The target is an SCP domain-containing protein from Planctomycetota.

Target sequence: MRVSAALLMLVAVNTLINAETPDSKMIQAVEQAILDQTNDYREKHDLPPIGSNDELVATASKFATFMAKSGKYGHHADGRTPAERAKDSGYQYCVVRENIAYRTNTGEVTAESLTEVFVQGWIDSPPHRENILADFVTETGVAVASTDGVTYYAVQLFGRPKSSAIEVKVTNQTQQFQTLVVTSNDSEDEVELPARSIITMKRCFPATLSLTGSGSKVEVKDSVELSITEDGLSR

Starting binder: DDELLKEIPIRANNVLIKYREMRDKDGELYGQLVITFKPKDPSYGPEEYTLRLPFDDPGAAMQVIRSTIAKA

All structures and changes in binding described here come from computation, not from measurement.

Problem: Binder Arg52, in strand 4, pairs its backbone with target Ile198. What does the replacement R52V do?

Solution: Predicted affinity is about the same, so the starting binder remains the reference, the best design so far. Valine keeps the hydrogen bond, which needs only main-chain atoms.

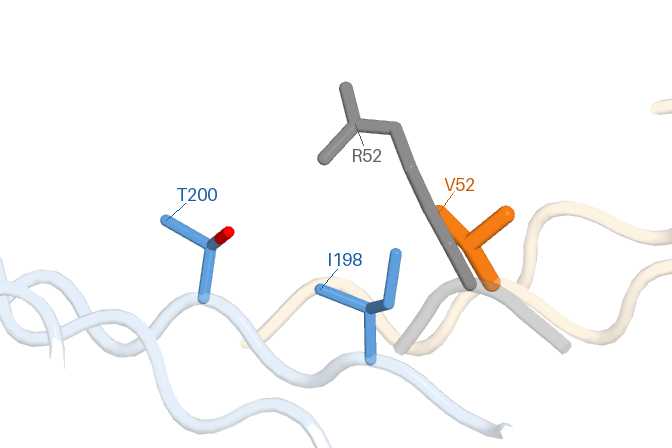
R52V beside target Ile198 and Thr200, with the old side chain gray, the new one orange and target residues blue. Dashes in these pictures mark polar contacts in a single prediction; only those that persist from model to model count as bonds in the text.

Problem: Lys71, on the binder's helix, grazes target Glu190 and Glu192. How does K71N fare?

Solution: Computed binding hardly changes, and the reference stays. Asn71 makes no lasting contact, and the lysine's charge probably contributes little in this pose.

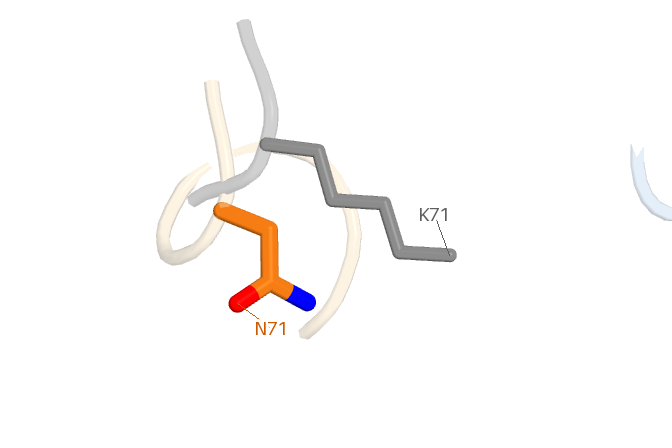
K71N, with the old binder laid onto the new pose and no target residue near enough to draw.

Problem: In the binder's loops, Pro46 rests against target Cys94, Lys162 and Cys204, while Asp57 has no stable partner. What follows from P46D/D57Q?

Solution: The pair is predicted to improve binding and becomes the reference. Asp46 brushes target Tyr93 and Lys162, Gln57 brushes target Arg196, and binder Ser67 gains a hydrogen bond to target Glu192. An acid near lysine or glutamine's longer reach could help, but this round cannot separate them.

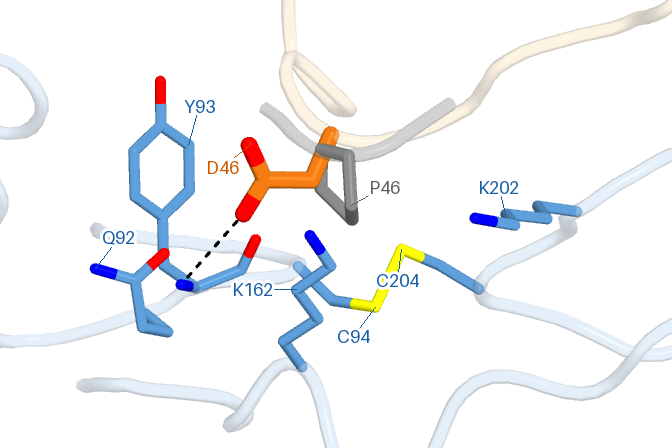
P46D among target Tyr93, Cys94, Lys162 and Cys204.

Problem: Val64, on the binder's helix, sits against target Phe177 and Pro194. What is the effect of V64I?

Solution: Predicted affinity is lower, so valine stays. Ile64 keeps target Pro194 but trades Phe177 for Glu192, plausibly a poorer partner for a hydrocarbon side chain.

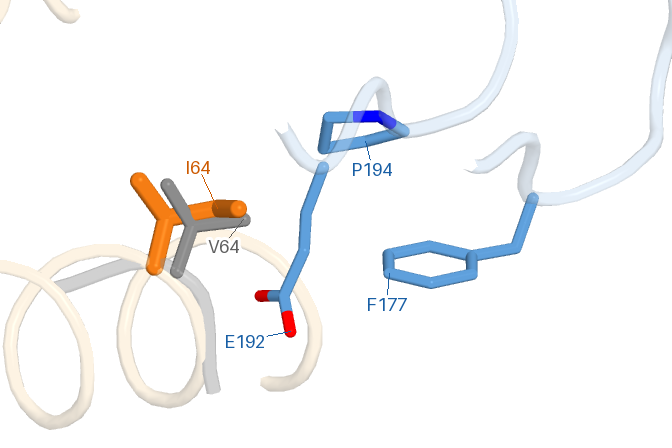
V64I with target Phe177, Glu192 and Pro194.

Problem: Binder Thr50, in strand 4, shares a backbone hydrogen bond with target Thr200. What happens with T50I?

Solution: Predicted affinity is much higher, and Ile50 joins the reference. The bond persists, while binder Ser43, Tyr44 and Asp46 gain hydrogen bonds to target Val96, Arg97 and Lys162, respectively. Some contacts elsewhere lapse. Isoleucine suits strands and may help seat the preceding loop in this design.

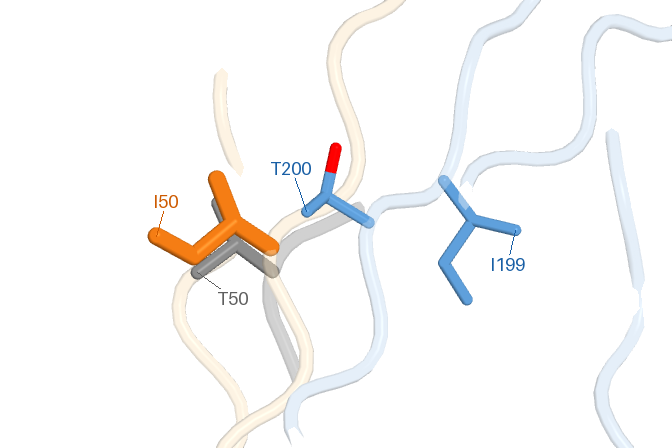
T50I beside target Ile199 and Thr200.

Problem: Binder loop residue Tyr44 lies against target Val95 and Phe205 and hydrogen-bonds to Arg97. Binder Ile50 pairs with target Thr200, and helical Ser67 meets target Glu192. What does Y44V/I50T/S67F do?

Solution: It is computed to be strongly unfavorable and is dropped. Thr50 and Phe67 keep the same partners, but Val44 touches only target Cys204 and Phe205, and nearby loop bonds disappear. Losing tyrosine's reach and hydroxyl may matter, as may undoing T50I.

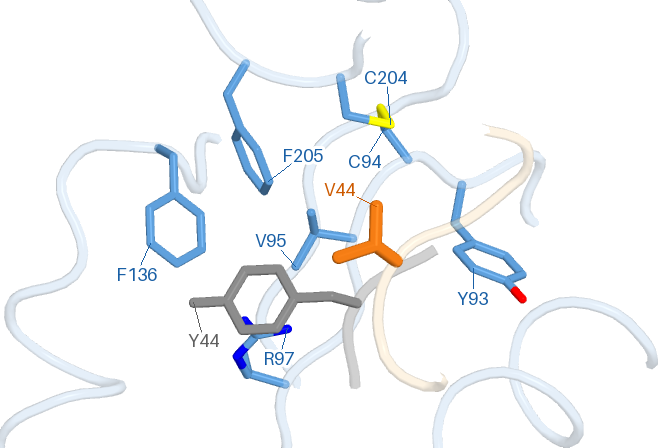
Y44V near target Val95, Arg97, Cys204 and Phe205.

Problem: Binder Leu51, in strand 4, nestles against target Pro194 and Ile199, and Pro54, in the next loop, meets target Arg196. How does L51G/P54A compare?

Solution: It is predicted to impair binding greatly, so the reference stands. Both smaller residues only skim the target, and hydrogen bonds to target Arg203 and Cys204 vanish. Lost nonpolar packing and a more flexible strand are likely causes.

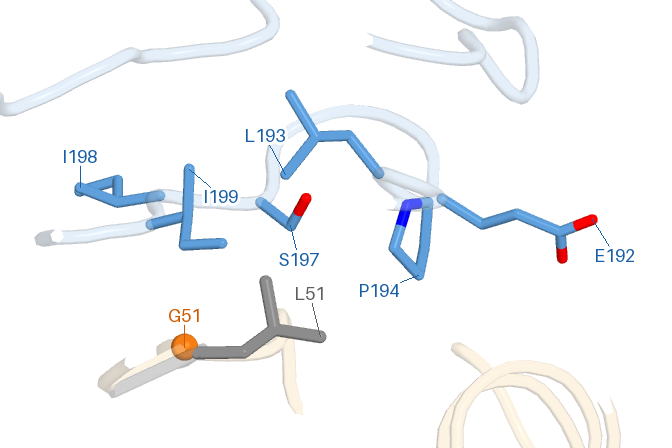
L51G facing target Pro194, Ile198 and Ile199.

Problem: Binder Ser43 hydrogen-bonds to target Val96 and Arg97, while Tyr44 engages target Val95, Arg97 and Phe205. What comes of S43W/Y44W?

Solution: Predicted affinity is far lower, and neither replacement is kept. Trp43 finds no lasting contact, Trp44 retains only target Phe205, and binder Gly45 loses its backbone bond to target Cys94. The bulky rings probably keep the loop from lying close.

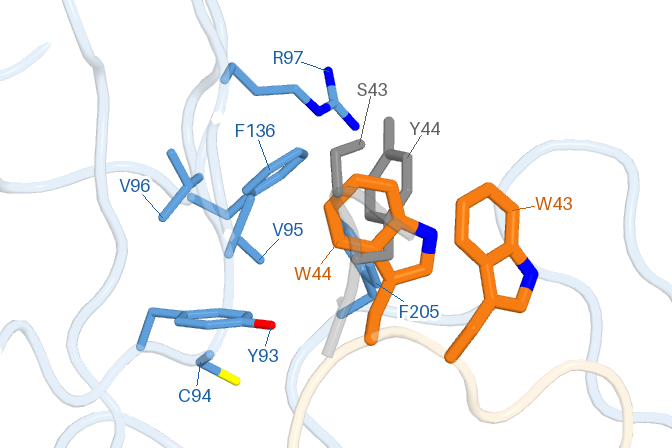
S43W/Y44W with target Val95, Val96, Arg97 and Phe205.

Problem: Binder Glu47, in strand 4, forms a salt bridge with target Arg203 and bonds to the backbone of Cys204. Binder loop residue Asp56 grazes target Arg196. What about E47P/D56S?

Solution: The pair is computed to be unfavorable and is set aside. Neither new residue holds the target, and binder Glu48 loses its backbone bond to target Lys202. Proline, lacking both charge and an amide hydrogen, may disrupt this end of the strand.

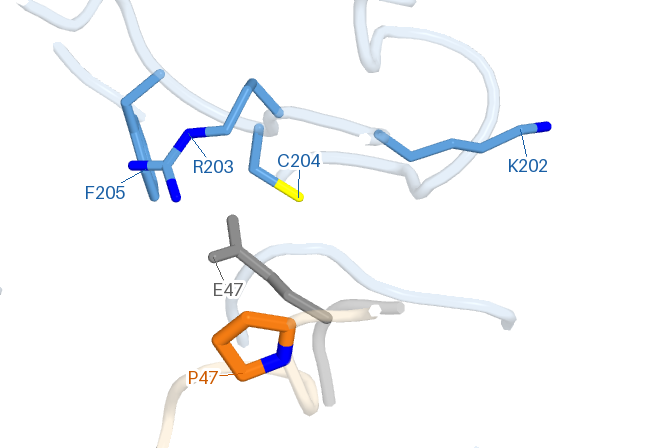
E47P beside target Lys202, Arg203 and Cys204.

Problem: Binder Ile50 pairs with target Thr200. On the binder's helix, Ala60 touches target Phe177 and Pro194, and Val64 shares that proline. What does I50M/A60T/V64F bring?

Solution: Predicted affinity is much lower, leaving the reference unchanged. Met50 keeps the backbone bond, but the pose shifts and Thr60 and Phe64 disengage. This helix face may lack room for larger residues, though no replacement is tested alone.

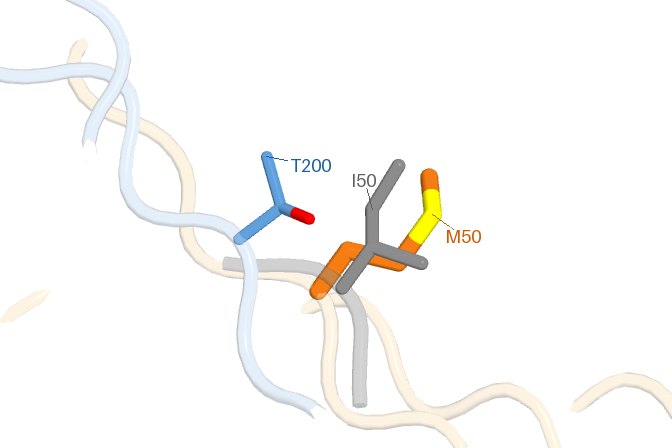
I50M next to target Thr200.

Problem: Binder Tyr44 contacts target Val95, Arg97 and Phe205, whereas Thr68 on the binder's helix has no regular partner. How does Y44L/T68V fare?

Solution: It is predicted to impair binding severely and is discarded. Leu44 holds only target Phe205, Val68 stays unengaged, and the loop's backbone bonds to target Cys94 and Val96 break. Tyrosine's ring and hydroxyl together seem useful, although each replacement of it comes with other changes.

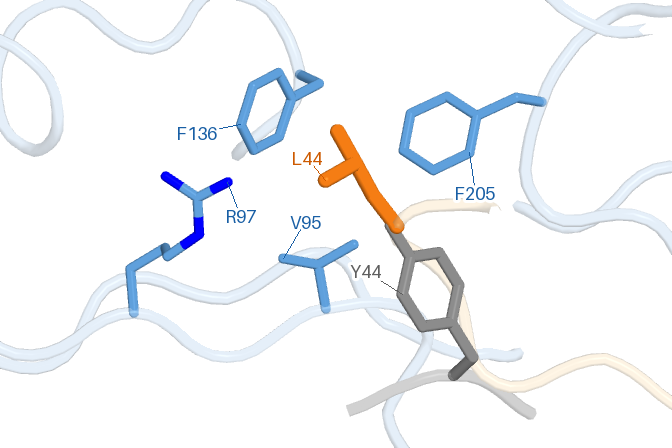
Y44L near target Val95, Arg97 and Phe205, with the old binder laid onto the new pose.

Problem: Binder Gln57 now hydrogen-bonds to the backbone of target Ala195. What does the reversal Q57D do?

Solution: It is computed to be highly unfavorable, so glutamine stays. Asp57 loses the bond, and binder Ser43 and Tyr44 lose bonds to target Val96 and Arg97. Aspartate is shorter and its side chain cannot donate a hydrogen bond, which probably removes an anchor.

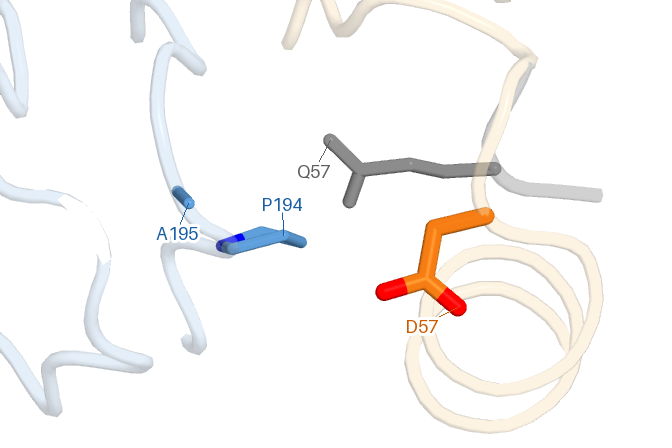
Q57D beside target Pro194 and Ala195.

Problem: Binder Arg52 still pairs its backbone with target Ile198. What happens with R52L?

Solution: Predicted affinity is far lower, and arginine is retained. Leu52 keeps the pairing, yet contacts with target Val96, Arg97 and Pro194 are lost elsewhere. The local contacts do not explain why valine is tolerated in the starting design and leucine is costly here.

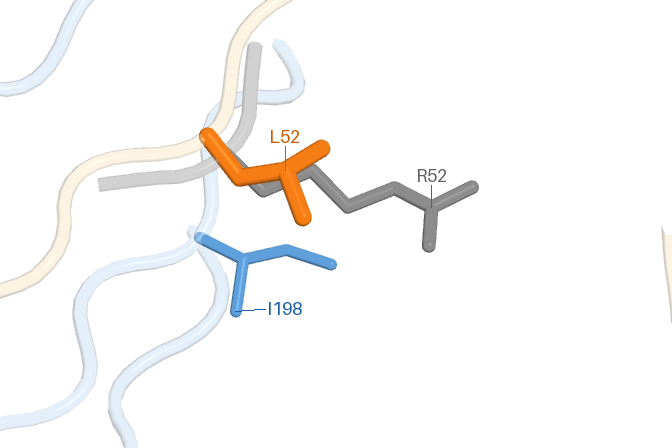
R52L next to target Ile198.

Problem: Binder Tyr49, in strand 4, covers target Val191, Ile199 and Met201 and hydrogen-bonds to Arg203. Binder Gly31 in strand 3 and Pro58 in the helix make no lasting target contact. What follows from G31L/Y49S/P58K?

Solution: The set is predicted to improve binding and becomes the reference. Ser49 keeps only target Ile199 and Met201, while Leu31 and Lys58 stay off the interface. Contacts do not account for the gain, which might arise within the binder's own fold.

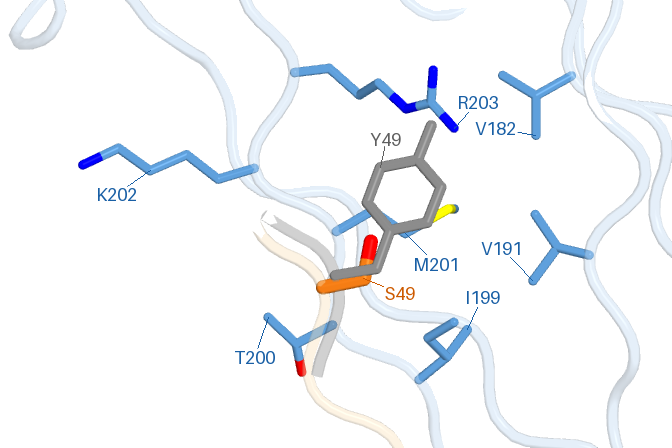
Y49S among target Val191, Ile199, Met201 and Arg203.

Problem: Binder Ser43 and Gly45 pair with the backbones of target Val96 and Cys94, and helical Gln63 touches target Phe177. What is the effect of S43P/G45E/Q63W?

Solution: It is computed to be very unfavorable and is not carried forward. Glu45 meets target Tyr93 and Trp63 adds target Glu192, but Pro43 only skims the surface and both backbone pairings disappear. The loop may need serine's amide hydrogen, glycine's flexibility or both.

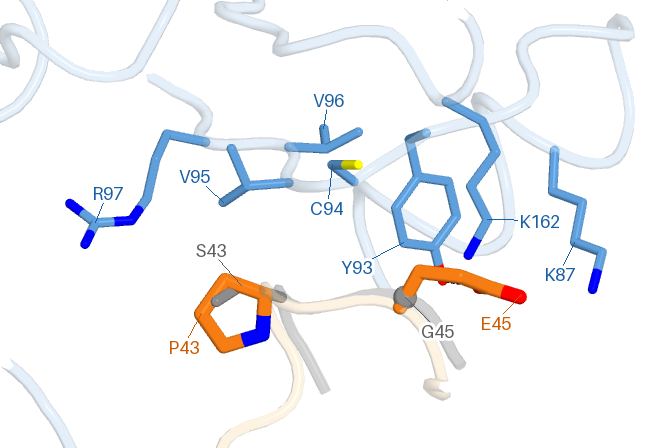
S43P/G45E along target Tyr93, Cys94 and Val96.

Problem: Binder Ser49 touches target Ile199 and Met201, Ile50 pairs with target Thr200, and Ala60 meets target Pro194. How does S49R/I50T/A60G compare?

Solution: Predicted affinity is essentially unchanged, and the reference holds. Arg49 forms a salt bridge with target Asp189, Thr50 keeps its pairing, and Gly60 only brushes the proline. Binder Glu47 loses its bonds to target Arg203 and Cys204. Gains and losses may cancel, or isoleucine may matter less in this setting.

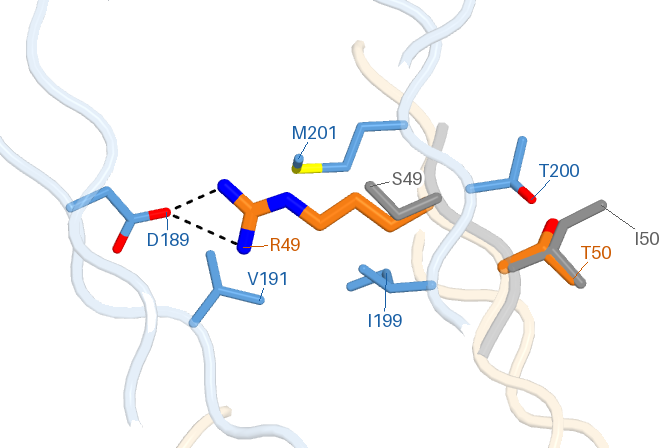
S49R/I50T with target Asp189, Thr200 and Met201.

Problem: Binder Ile8 in strand 1 and Arg66 and Ala70 in the helix have no regular target partners. What does I8Y/R66I/A70N do?

Solution: It is computed to be roughly neutral and is not adopted. The new residues also stay off the target, which probably explains the result.

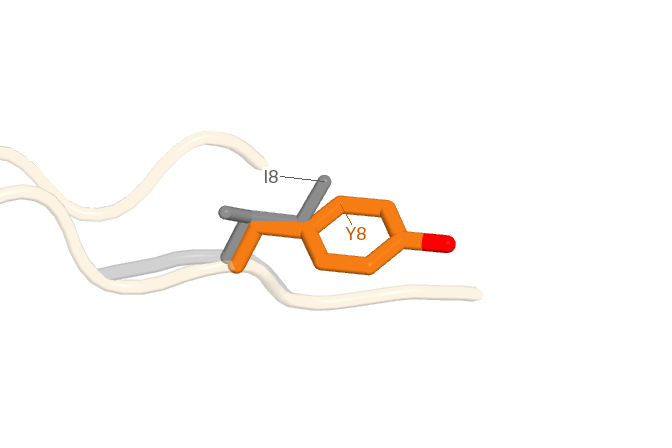
I8Y, with no target residue near enough to draw.

The best design overall carries G31L/P46D/Y49S/T50I/D57Q/P58K. Its predicted affinity is far higher than the starting binder's, and its interface is modelled with confidence.

Final binder: DDELLKEIPIRANNVLIKYREMRDKDGELYLQLVITFKPKDPSYGDEESILRLPFDQKGAAMQVIRSTIAKA

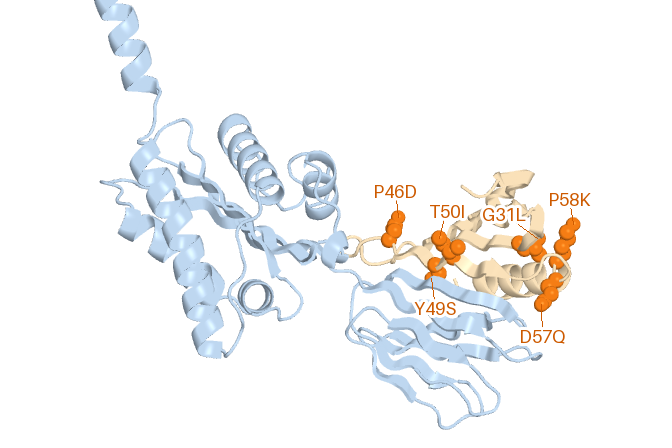
The whole final complex, with the target pale blue, the binder pale orange and side chains that differ from the start as orange spheres.

The predictions favor a binder strand whose positions 48, 50 and 52 pair with the backbones of target Lys202, Thr200 and Ile198. Along it, they favor acidic Glu47 facing target Arg203, nonpolar Leu51 against target Pro194 and Ile199, and Ile50, whose advantage may depend on its neighbors. Position 49 appears more tolerant.

In the binder's loops, Ser43 and Gly45 supply backbone bonds, Tyr44 offers a ring to target Val95 and Phe205 and a hydrogen bond to Arg97, and Gln57 reaches the backbone of target Ala195. On the binder's helix, compact Ala60 and Val64 suit target Pro194. The predictions disfavor aspartate at binder position 57, leucine at 52 and larger residues at 64. Judging from combined replacements only, they also disfavor proline at 43 or 47, added bulk at 43 to 45, smaller aliphatic residues at 44, and trimming Leu51 and Pro54.